The target is a MalT-like TPR region domain-containing protein from Merismopedia glauca.

Target sequence: MNGQCYALLMLGFIHLWQDDYPRAISYFQDTLSQAKLYRYKHHMAISLAQLSYIYSGTDRIDLAQKLAKQALAVARKTDNAFFQLHH

Starting nanobody, numbered sequentially along the chain: EVQLQASGGGLVQAGGSLRLSCAASRSISDSLSSGWYRQAPGKQRELVASIFEAGLAVYPDSVKGRFAISRDNAENTVYLQMNSLKPEDTAVYYCNTEDDDLEEFWGQGTQVTVSS

Here is the predicted structure of the unmutated complex.
């Protein structure tokens, strides 16, 4: 449901701002799962980008690069100007 | 265009296991996601499992903990391991892949029948 997806995304950002990376990852993964289930392309692109950001600060740079590529691909196919303006 | 061939369906008793395979005609390593859907008679097609290129797997609650999706990029194949099967899992199972242009490609279905 769209409202649930927004709430999961917000919780991801809240924990990211608190440097609680494990919980931020979990919430962004839940966001991505809901976005996939209900085809919410905007939330899919944002959650992939945030997961990429978190992993870019770890030893998983290969995972971060894959997630960034996927976030860009989804963003290019949405009408969401938010991602297009930042690329 | 990618062609997908689903196989591995069959008849199994409740509580049993099956492993479905989806062979792709070319590399799917750069696909956004690959997945499995199912459709029972009189019902809408529903997502059963999806795996993103980066490895995140997605399941609805109805199968979480019982089904596992995996991908073998060297073999261009996506697998669905189905455990603890229930009669309500009876359906035609379809695999798909979604590319970076968000175009979906679908395989032909494979029948899974779970008897009580």
């Amino acid at each position: 449901m769209n409202g649930q997806c927004y709430a999961l995304l917000m919780l991801g950002f809240i924990h990211l701002w608190q440097d609680d990376y494990p919980r931020a990852i979990s919430y962004f993964q839940d966001t991505l799962s809901q976005a996939k289930l209900y085809r919410y392309k905007h939330h899919m692109a944002i959650s992939l980008a945030q997961l990429s950001y978190i992993y870019s600060g770890t030893d998983r740079i290969d995972l971060a690069q894959k997630l960034a590529k996927q976030a860009l691909a989804v963003a290019r196919k949405t009408d969401n100007a938010f991602f297009q303006l930042h690329h | 265009e990618v062609q997908l061939q689903a196989s591995g369906g069959g008849l199994v008793q409740a509580g049993g296991s099956l492993r479905l395979s989806c062979a792709a005609s070319r590399s799917i390593s750069d696909s956004l996601s690959s997945g499995w859907y199912r459709q029972a008679p009189g019902k809408q097609r529903e997502l059963v499992a999806s795996i993103f290129e980066a490895g995140l797997a997605v399941y609805p609650d109805s199968v979480k903990g019982r089904f596992a999706i995996s991908r073998d990029n060297a073999e261009n194949t996506v697998y669905l391991q189905m455990n603890s099967l229930k009669p309500e899992d009876t359906a035609v199972y379809y695999c798909n892949t979604e590319d970076d242009d968000l175009e979906e490609f679908w395989g032909q279905g494979t029948q899974v029948t779970v008897s009580s």

Every structure here, and every gain, loss or neutral effect, is computed rather than measured.

The first design makes F52->Q, L56->V and V58->T in the binder's CDR2, where F52 lies against target L32 and K36, L56 against target Q29 and L32, and V58 against target S33. It is a much poorer predicted binder than the start. No reliable pose emerges, perhaps because smaller or more polar side chains cover this helical face poorly.

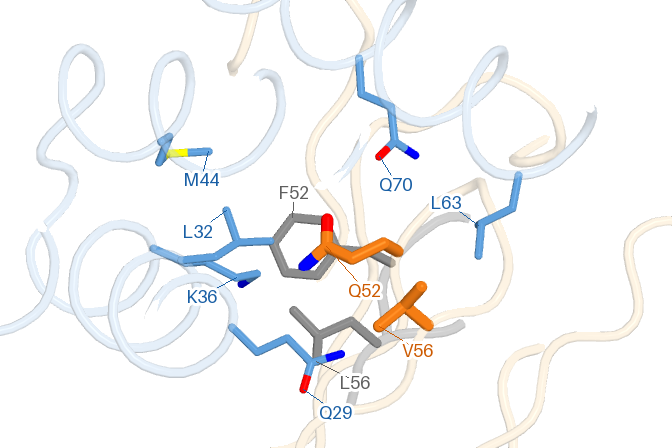
F52->Q and L56->V near target Q29, L32 and K36, with old side chains gray, new ones orange and target residues blue. Only one of the repeated predictions is pictured each time, with dashes for its possible hydrogen bonds; only those that persist from model to model count as bonds in the text.

Returning to the start, the next design combines L32->F in CDR1 with L56->Y and V58->I. Binder L32 touches target Q70 and V74, with a backbone hydrogen bond to Q70. This design strongly outperforms in silico and becomes the best so far. F32 keeps those contacts, and I58 adds target L32. Y56 hydrogen-bonds to target Q29 and Y55 and reaches L51, L63 and L67. Fuller nonpolar coverage probably helps, though the credit cannot be divided.

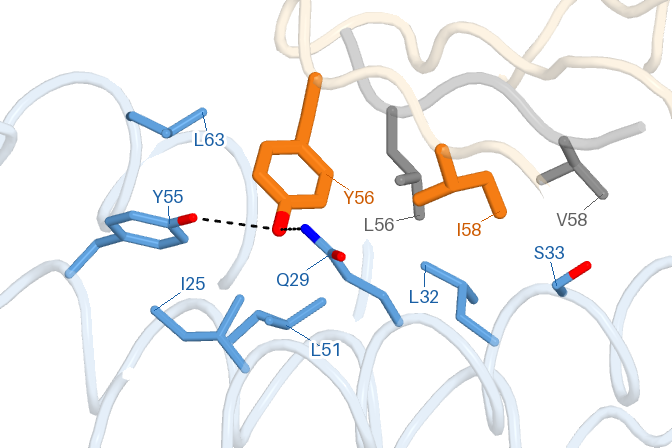
L56->Y and V58->I beside target Q29, L32, S33 and Y55.

S33->R, Y56->D and L102->A come next. Binder S33 hydrogen-bonds to target K36, Y56 sits among target leucines, and L102 in CDR3 lies against target K41, V74 and K77, its backbone bonded to R39. The changes are expected to hurt greatly. The complex cannot be modelled with confidence. Arginine near lysine, a charge among leucines and a shortened CDR3 side chain are all plausible causes.

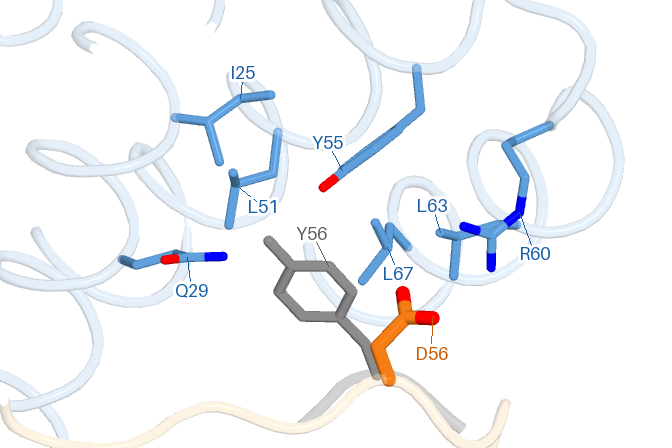
Y56->D laid onto the earlier pose, near target Q29, L51, Y55 and L63.

Another design makes S50->Y, L102->E and E104->A. Binder S50 rests against target K36, L102 spans K41, V74 and K77, and E104 forms a salt bridge with R39. It underperforms badly in silico. Y50 gains a hydrogen bond to K36, but E102 only grazes R39, A104 has no stable partner, and binder F32 leaves Q70 and V74. Even among lysines, position 102 seems to need nonpolar surface more than charge.

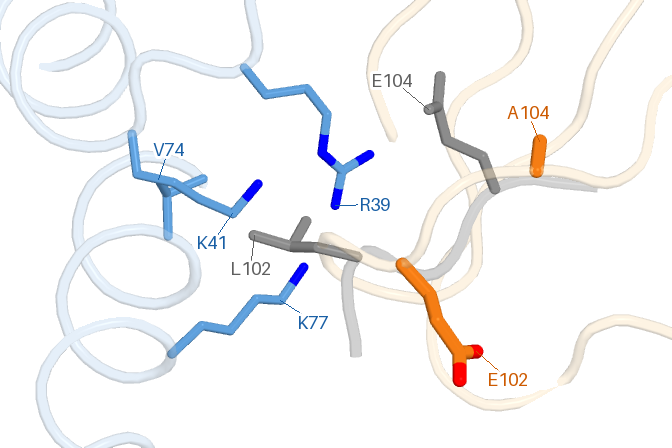
L102->E and E104->A with target R39, K41, V74 and K77.

Y56->I, I58->L and L102->F replace the tyrosine bonded to target Q29 and Y55, the isoleucine against target L32 and S33, and the leucine beside V74. The result is a poorer predicted binder. L58 and F102 retain their side-chain partners, but the backbone bond to R39 goes and I56 reaches only L67. Binder Y37, L47 and F52 also lose contacts, suggesting a looser fit.

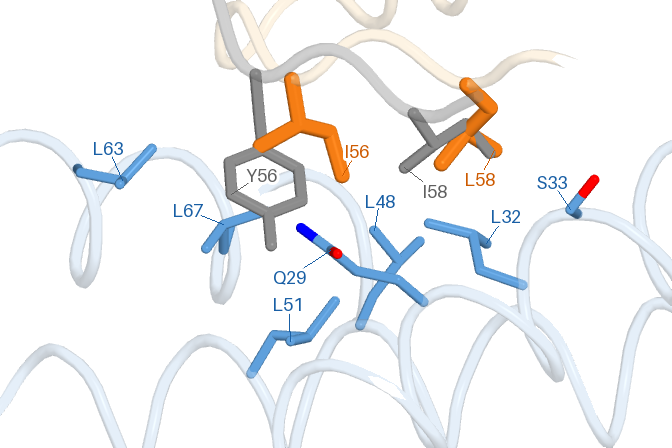
Y56->I and I58->L near target Q29, L32, S33 and L67.

The following design makes F32->L, I58->V and D100->N. Binder F32 holds target Q70 and V74, I58 covers target L32 and S33, and D100 in CDR3 brushes K77. A large loss in binding is predicted. Binder L32 retains only a contact with Q70, V58 retains only target S33, and N100 skims Q70 and A73. Backbone bonds to Q70 from positions 32, 53 and 54 vanish, so smaller side chains may seat the loops less well.

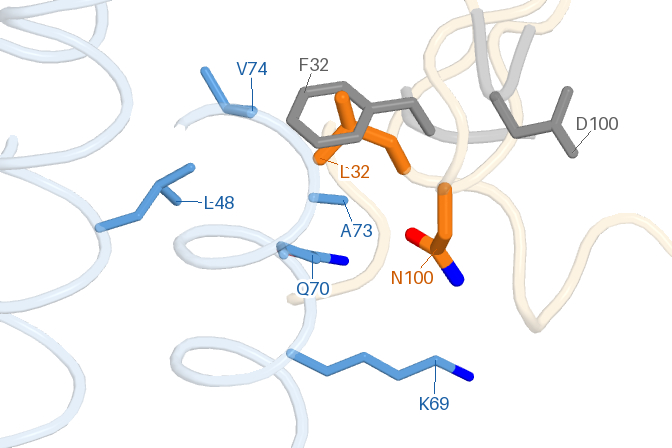
F32->L and D100->N near target Q70, A73 and V74.

F32->L is then paired with Y56->L, replacing the binder's rings at target Q70 and V74 and at Q29, Y55 and the nearby leucines. This is a far poorer predicted binder. Binder L32 keeps the ring's partners, but L56 touches only L67. Binder E53 loses its backbone bond to Q70, and L102 loses V74. Either change, or both together, could be responsible.

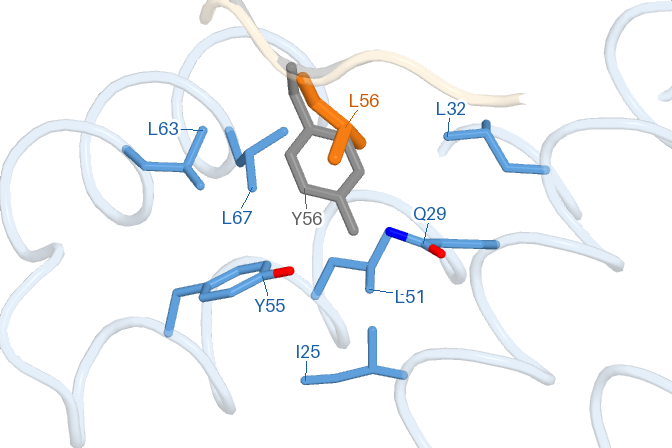
Y56->L among target Q29, L51, Y55, L63 and L67.

Next are E53->G, E98->V and D100->E. Binder E53 bonds to target Q70 through its backbone, E98 forms salt bridges with K36 and R39, and D100 is just within reach of K77. In silico, the design falls far behind. G53 keeps the backbone bond, while V98 hardly meets K36 and E100 makes no lasting contact. Removing the acid between positive target residues is a likely cost, and glycine may also loosen CDR2.

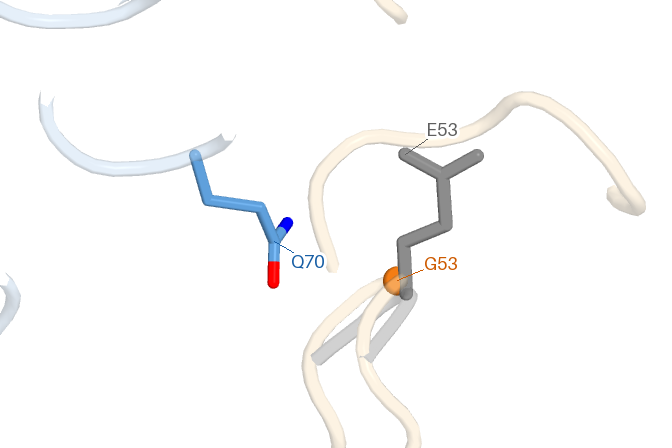
E53->G beside target Q70.

A54->F, D101->T and L102->G alter CDR2 and CDR3. Binder A54 nestles against target K66 and L67 with a backbone bond to Q70, D101 pairs with K77, and L102 covers K41, V74 and K77. These changes are expected to hurt severely. The pose shifts: F54 meets L63 and L67, T101 grazes A73, and G102 has only a backbone bond to K77. Added bulk at 54 and a weaker CDR3 grip may both displace the binder.

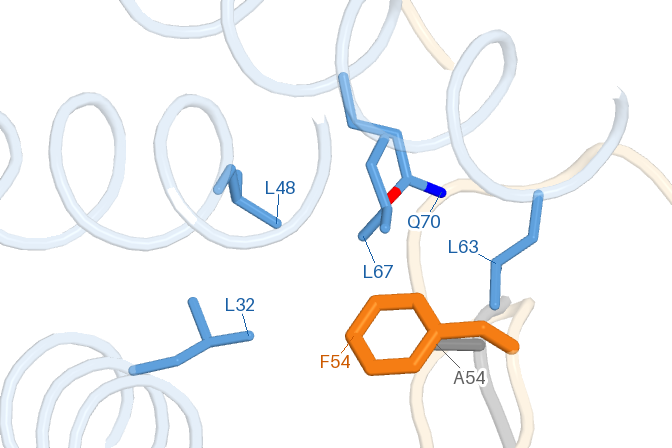
A54->F near target L63, L67 and Q70, with the old binder laid onto the new pose.

S34->N, Y59->F and D100->N act away from the main contacts: binder S34 and Y59 have no consistent target partner, and D100 only brushes K77. This is a better predicted binder, and all three changes carry into the new best design so far. The new residues engage the target no more than the old ones, so contacts do not explain the gain.

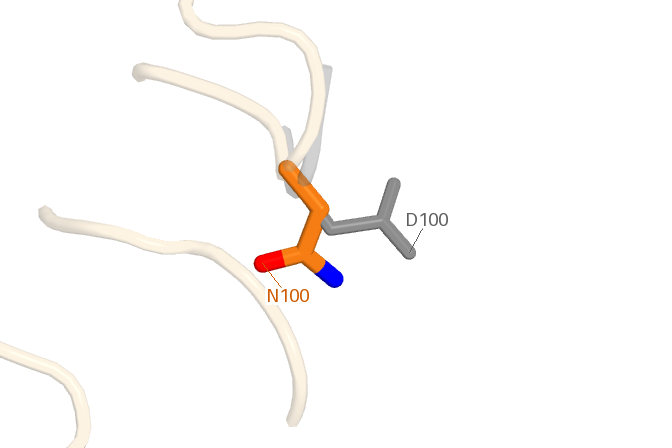
D100->N, with no target residue close enough to be drawn.

On that background come S50->G and Y56->L. Binder S50 lies against target K36, while Y56 bonds to Q29 and Y55 and touches the neighboring leucines. The pair is expected to help, and this becomes the best design so far. G50 scarcely reaches K36 and L56 touches only L67. Binder F52 leaves K36, but L47 meets it, and E98 gains a salt bridge with K41. Glycine may give this region room to settle. The tyrosine is evidently dispensable here, which points toward F32->L in the earlier loss that included Y56->L.

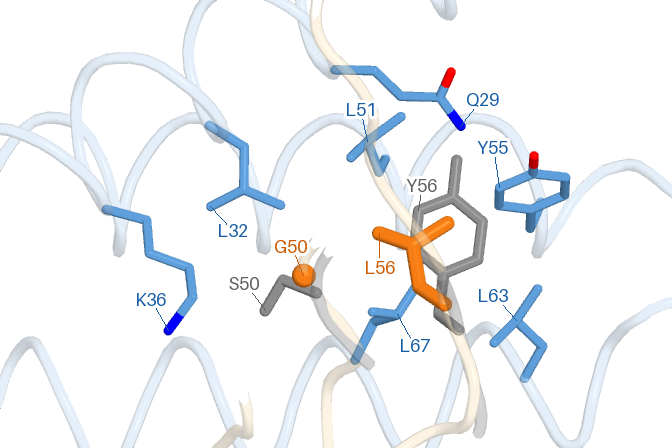
Y56->L and S50->G with target Q29, K36, Y55 and L67.

S33->Q and L102->V follow, changing the binder serine bonded to target K36 and the leucine that contacts R39, K41, V74 and K77. The design underperforms by a wide margin in silico. Q33 still bonds to K36, but V102 keeps only K77, and binder F32 loses its contact with target M44. Valine is probably too short to span this patch, though the larger residue at 33 may contribute.

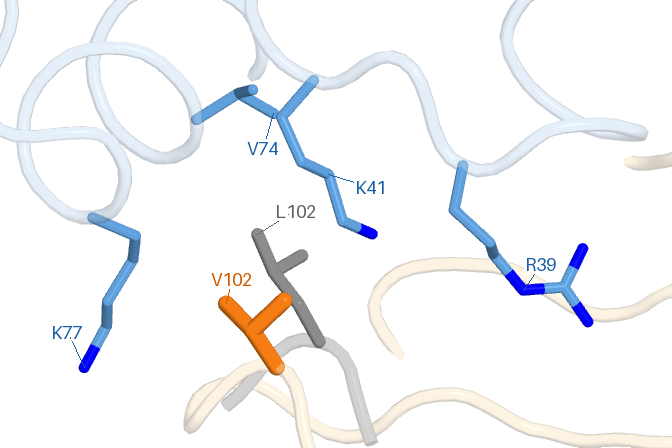
L102->V with target R39, K41, V74 and K77.

In CDR2, A54->G and I58->L replace the alanine against target K66, L67 and Q70 and the isoleucine along target Q29, L32 and S33. Predicted binding drops sharply. L58 keeps the same partners, whereas G54 only skims R60, L63 and K66 and loses the Q70 bond. Binder E98 also parts from K41. Alanine's methyl group may both fill a small space and steady the loop.

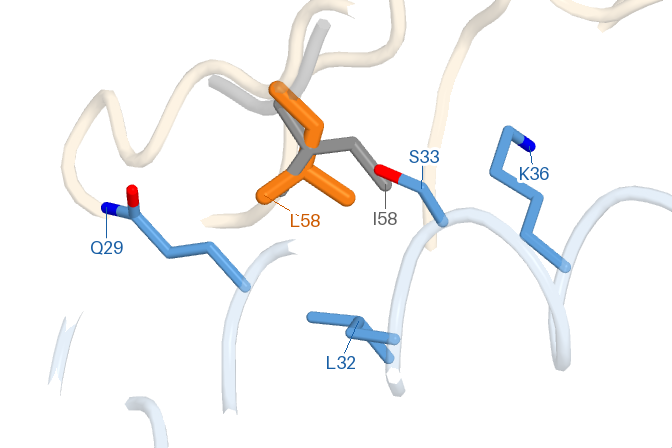
I58->L along target Q29, L32, S33 and K36.

F32->L and F59->Y restore two starting residues. Binder F32 now touches target M44 as well as Q70 and V74, while F59 lightly contacts target D30 and S33. The pair is expected to hurt substantially. Binder L32 misses M44, and Y59 only brushes target S33. Binder E53 and A54 lose their Q70 bonds, and L56 leaves L67. The ring at 32 may help hold CDR2 in place, although its effect is not isolated.

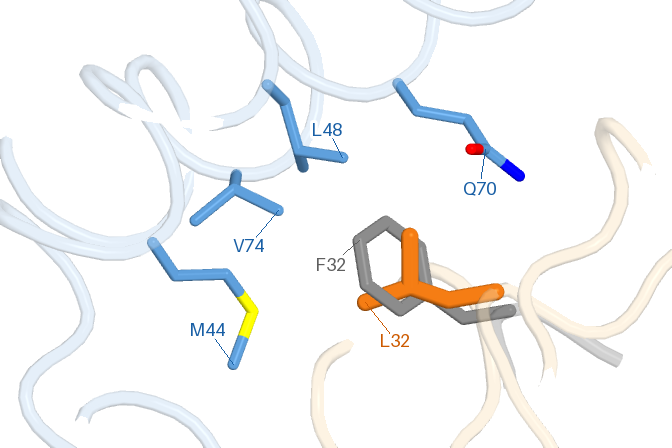
F32->L near target M44, L48, Q70 and V74.

Another design makes S33->V, L56->Y and D101->T, where binder S33 bonds to target K36, L56 touches L67 and D101 pairs with K77. It is a markedly poorer predicted binder. V33 and T101 make only glancing contact with their lysines, and Y56 bonds to target D30 instead of regaining its earlier site. Losing the polar links to both lysines plausibly unsettles the fit.

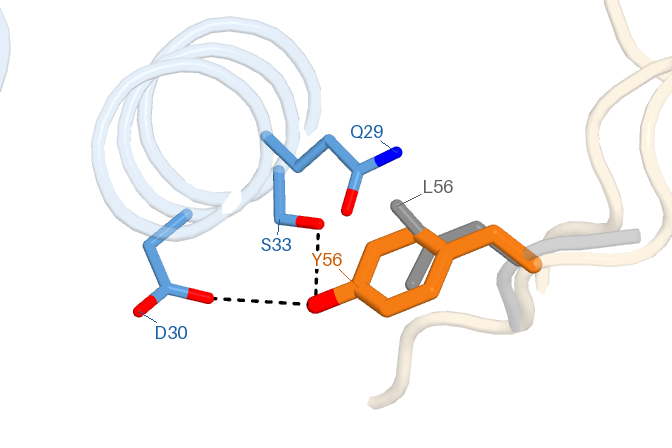
L56->Y near target Q29, D30 and S33, with the old binder laid onto the new pose.

F32->Q and F52->V replace the binder rings that cover target M44, Q70 and V74 and target L32 and L48, respectively. This design greatly underperforms in silico. No dependable pose is found, as in the other design that replaces F52. A polar amide and a short valine probably leave too much nonpolar surface uncovered.

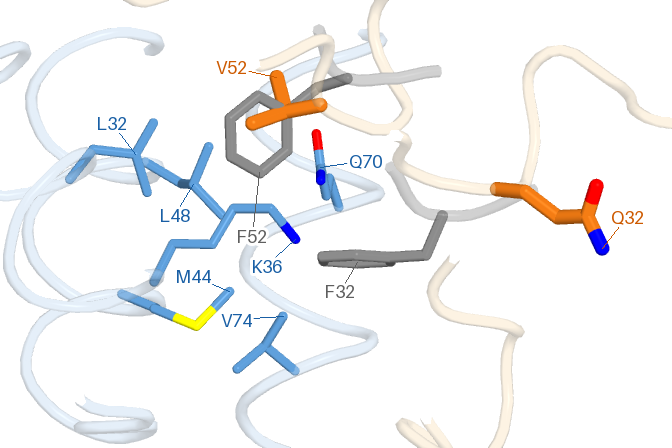
F52->V and F32->Q near target L32, M44, L48, Q70 and V74.

S31->A and A57->K change a CDR1 serine with no regular target contact and a CDR2 alanine that grazes target Q29. Predicted binding is essentially unchanged, and neither change is kept. The new residues remain just as peripheral, which probably explains the tolerance, although binder I58 loses Q29 and E98 loses K41.

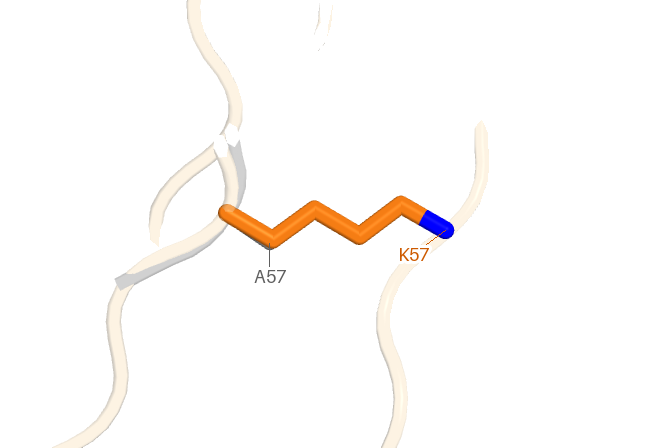
A57->K, with no target residue near enough to be drawn.

S33->E and A54->V replace the binder serine bonded to target K36 and the alanine beside K66, L67 and Q70. The result is a much poorer predicted binder. E33 forms a salt bridge with K36, but V54 keeps only L67, and the backbone bonds to Q70 from positions 32, 53 and 54 are lost. Larger side chains may push the loops off Q70, outweighing the new charge pair.

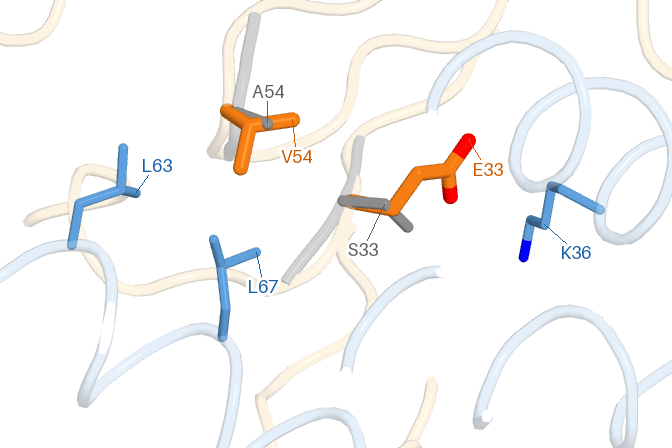
A54->V and S33->E near target K36, L63 and L67, with the old binder laid onto the new pose.

The best design overall carries L32->F, S34->N, S50->G, V58->I, Y59->F and D100->N, with position 56 back at leucine. It is a far better predicted binder than the start, and its interface is modelled with confidence.

Final sequence: EVQLQASGGGLVQAGGSLRLSCAASRSISDSFSNGWYRQAPGKQRELVAGIFEAGLAIFPDSVKGRFAISRDNAENTVYLQMNSLKPEDTAVYYCNTEDNDLEEFWGQGTQVTVSS

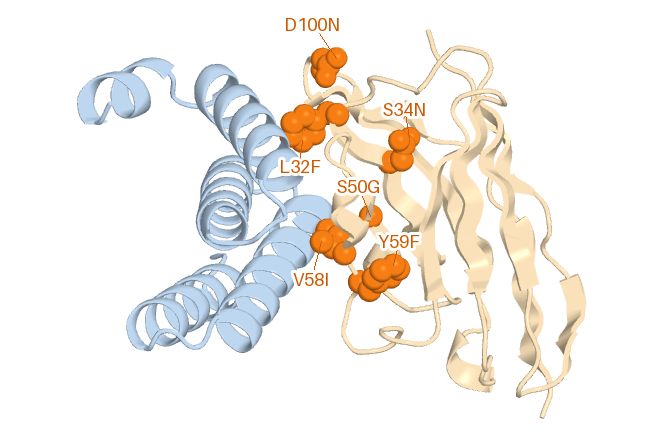
The whole final complex, with the target pale blue, the binder pale orange and side chains that differ from the start as orange spheres.

Against this target, the predictions favor nonpolar cover for the helices and acids for the positive residues alongside. Binder F32 covers target M44, Q70 and V74, F52 covers target L32 and L48, and I58 lies along target Q29, L32 and S33. Framework Y37 and L47 meet target L37, and L102 spans K41, V74 and K77. Position 56 accommodates leucine or tyrosine, depending on the background.

Small residues are favored at 33 and 50, beside target K36, and alanine at 54, with the backbones of 32, 53 and 54 bonded to Q70. Binder E98, D101 and E104 supply salt bridges to target K36, R39, K41 and K77, and framework K64 pairs with D30.

The predictions disfavor replacing the rings at 32 and 52, enlarging 33, moving away from alanine at 54, shortening or charging 102, and removing the salt-bridging CDR3 acids. Because every design combines changes, these preferences are inferences from recurring patterns.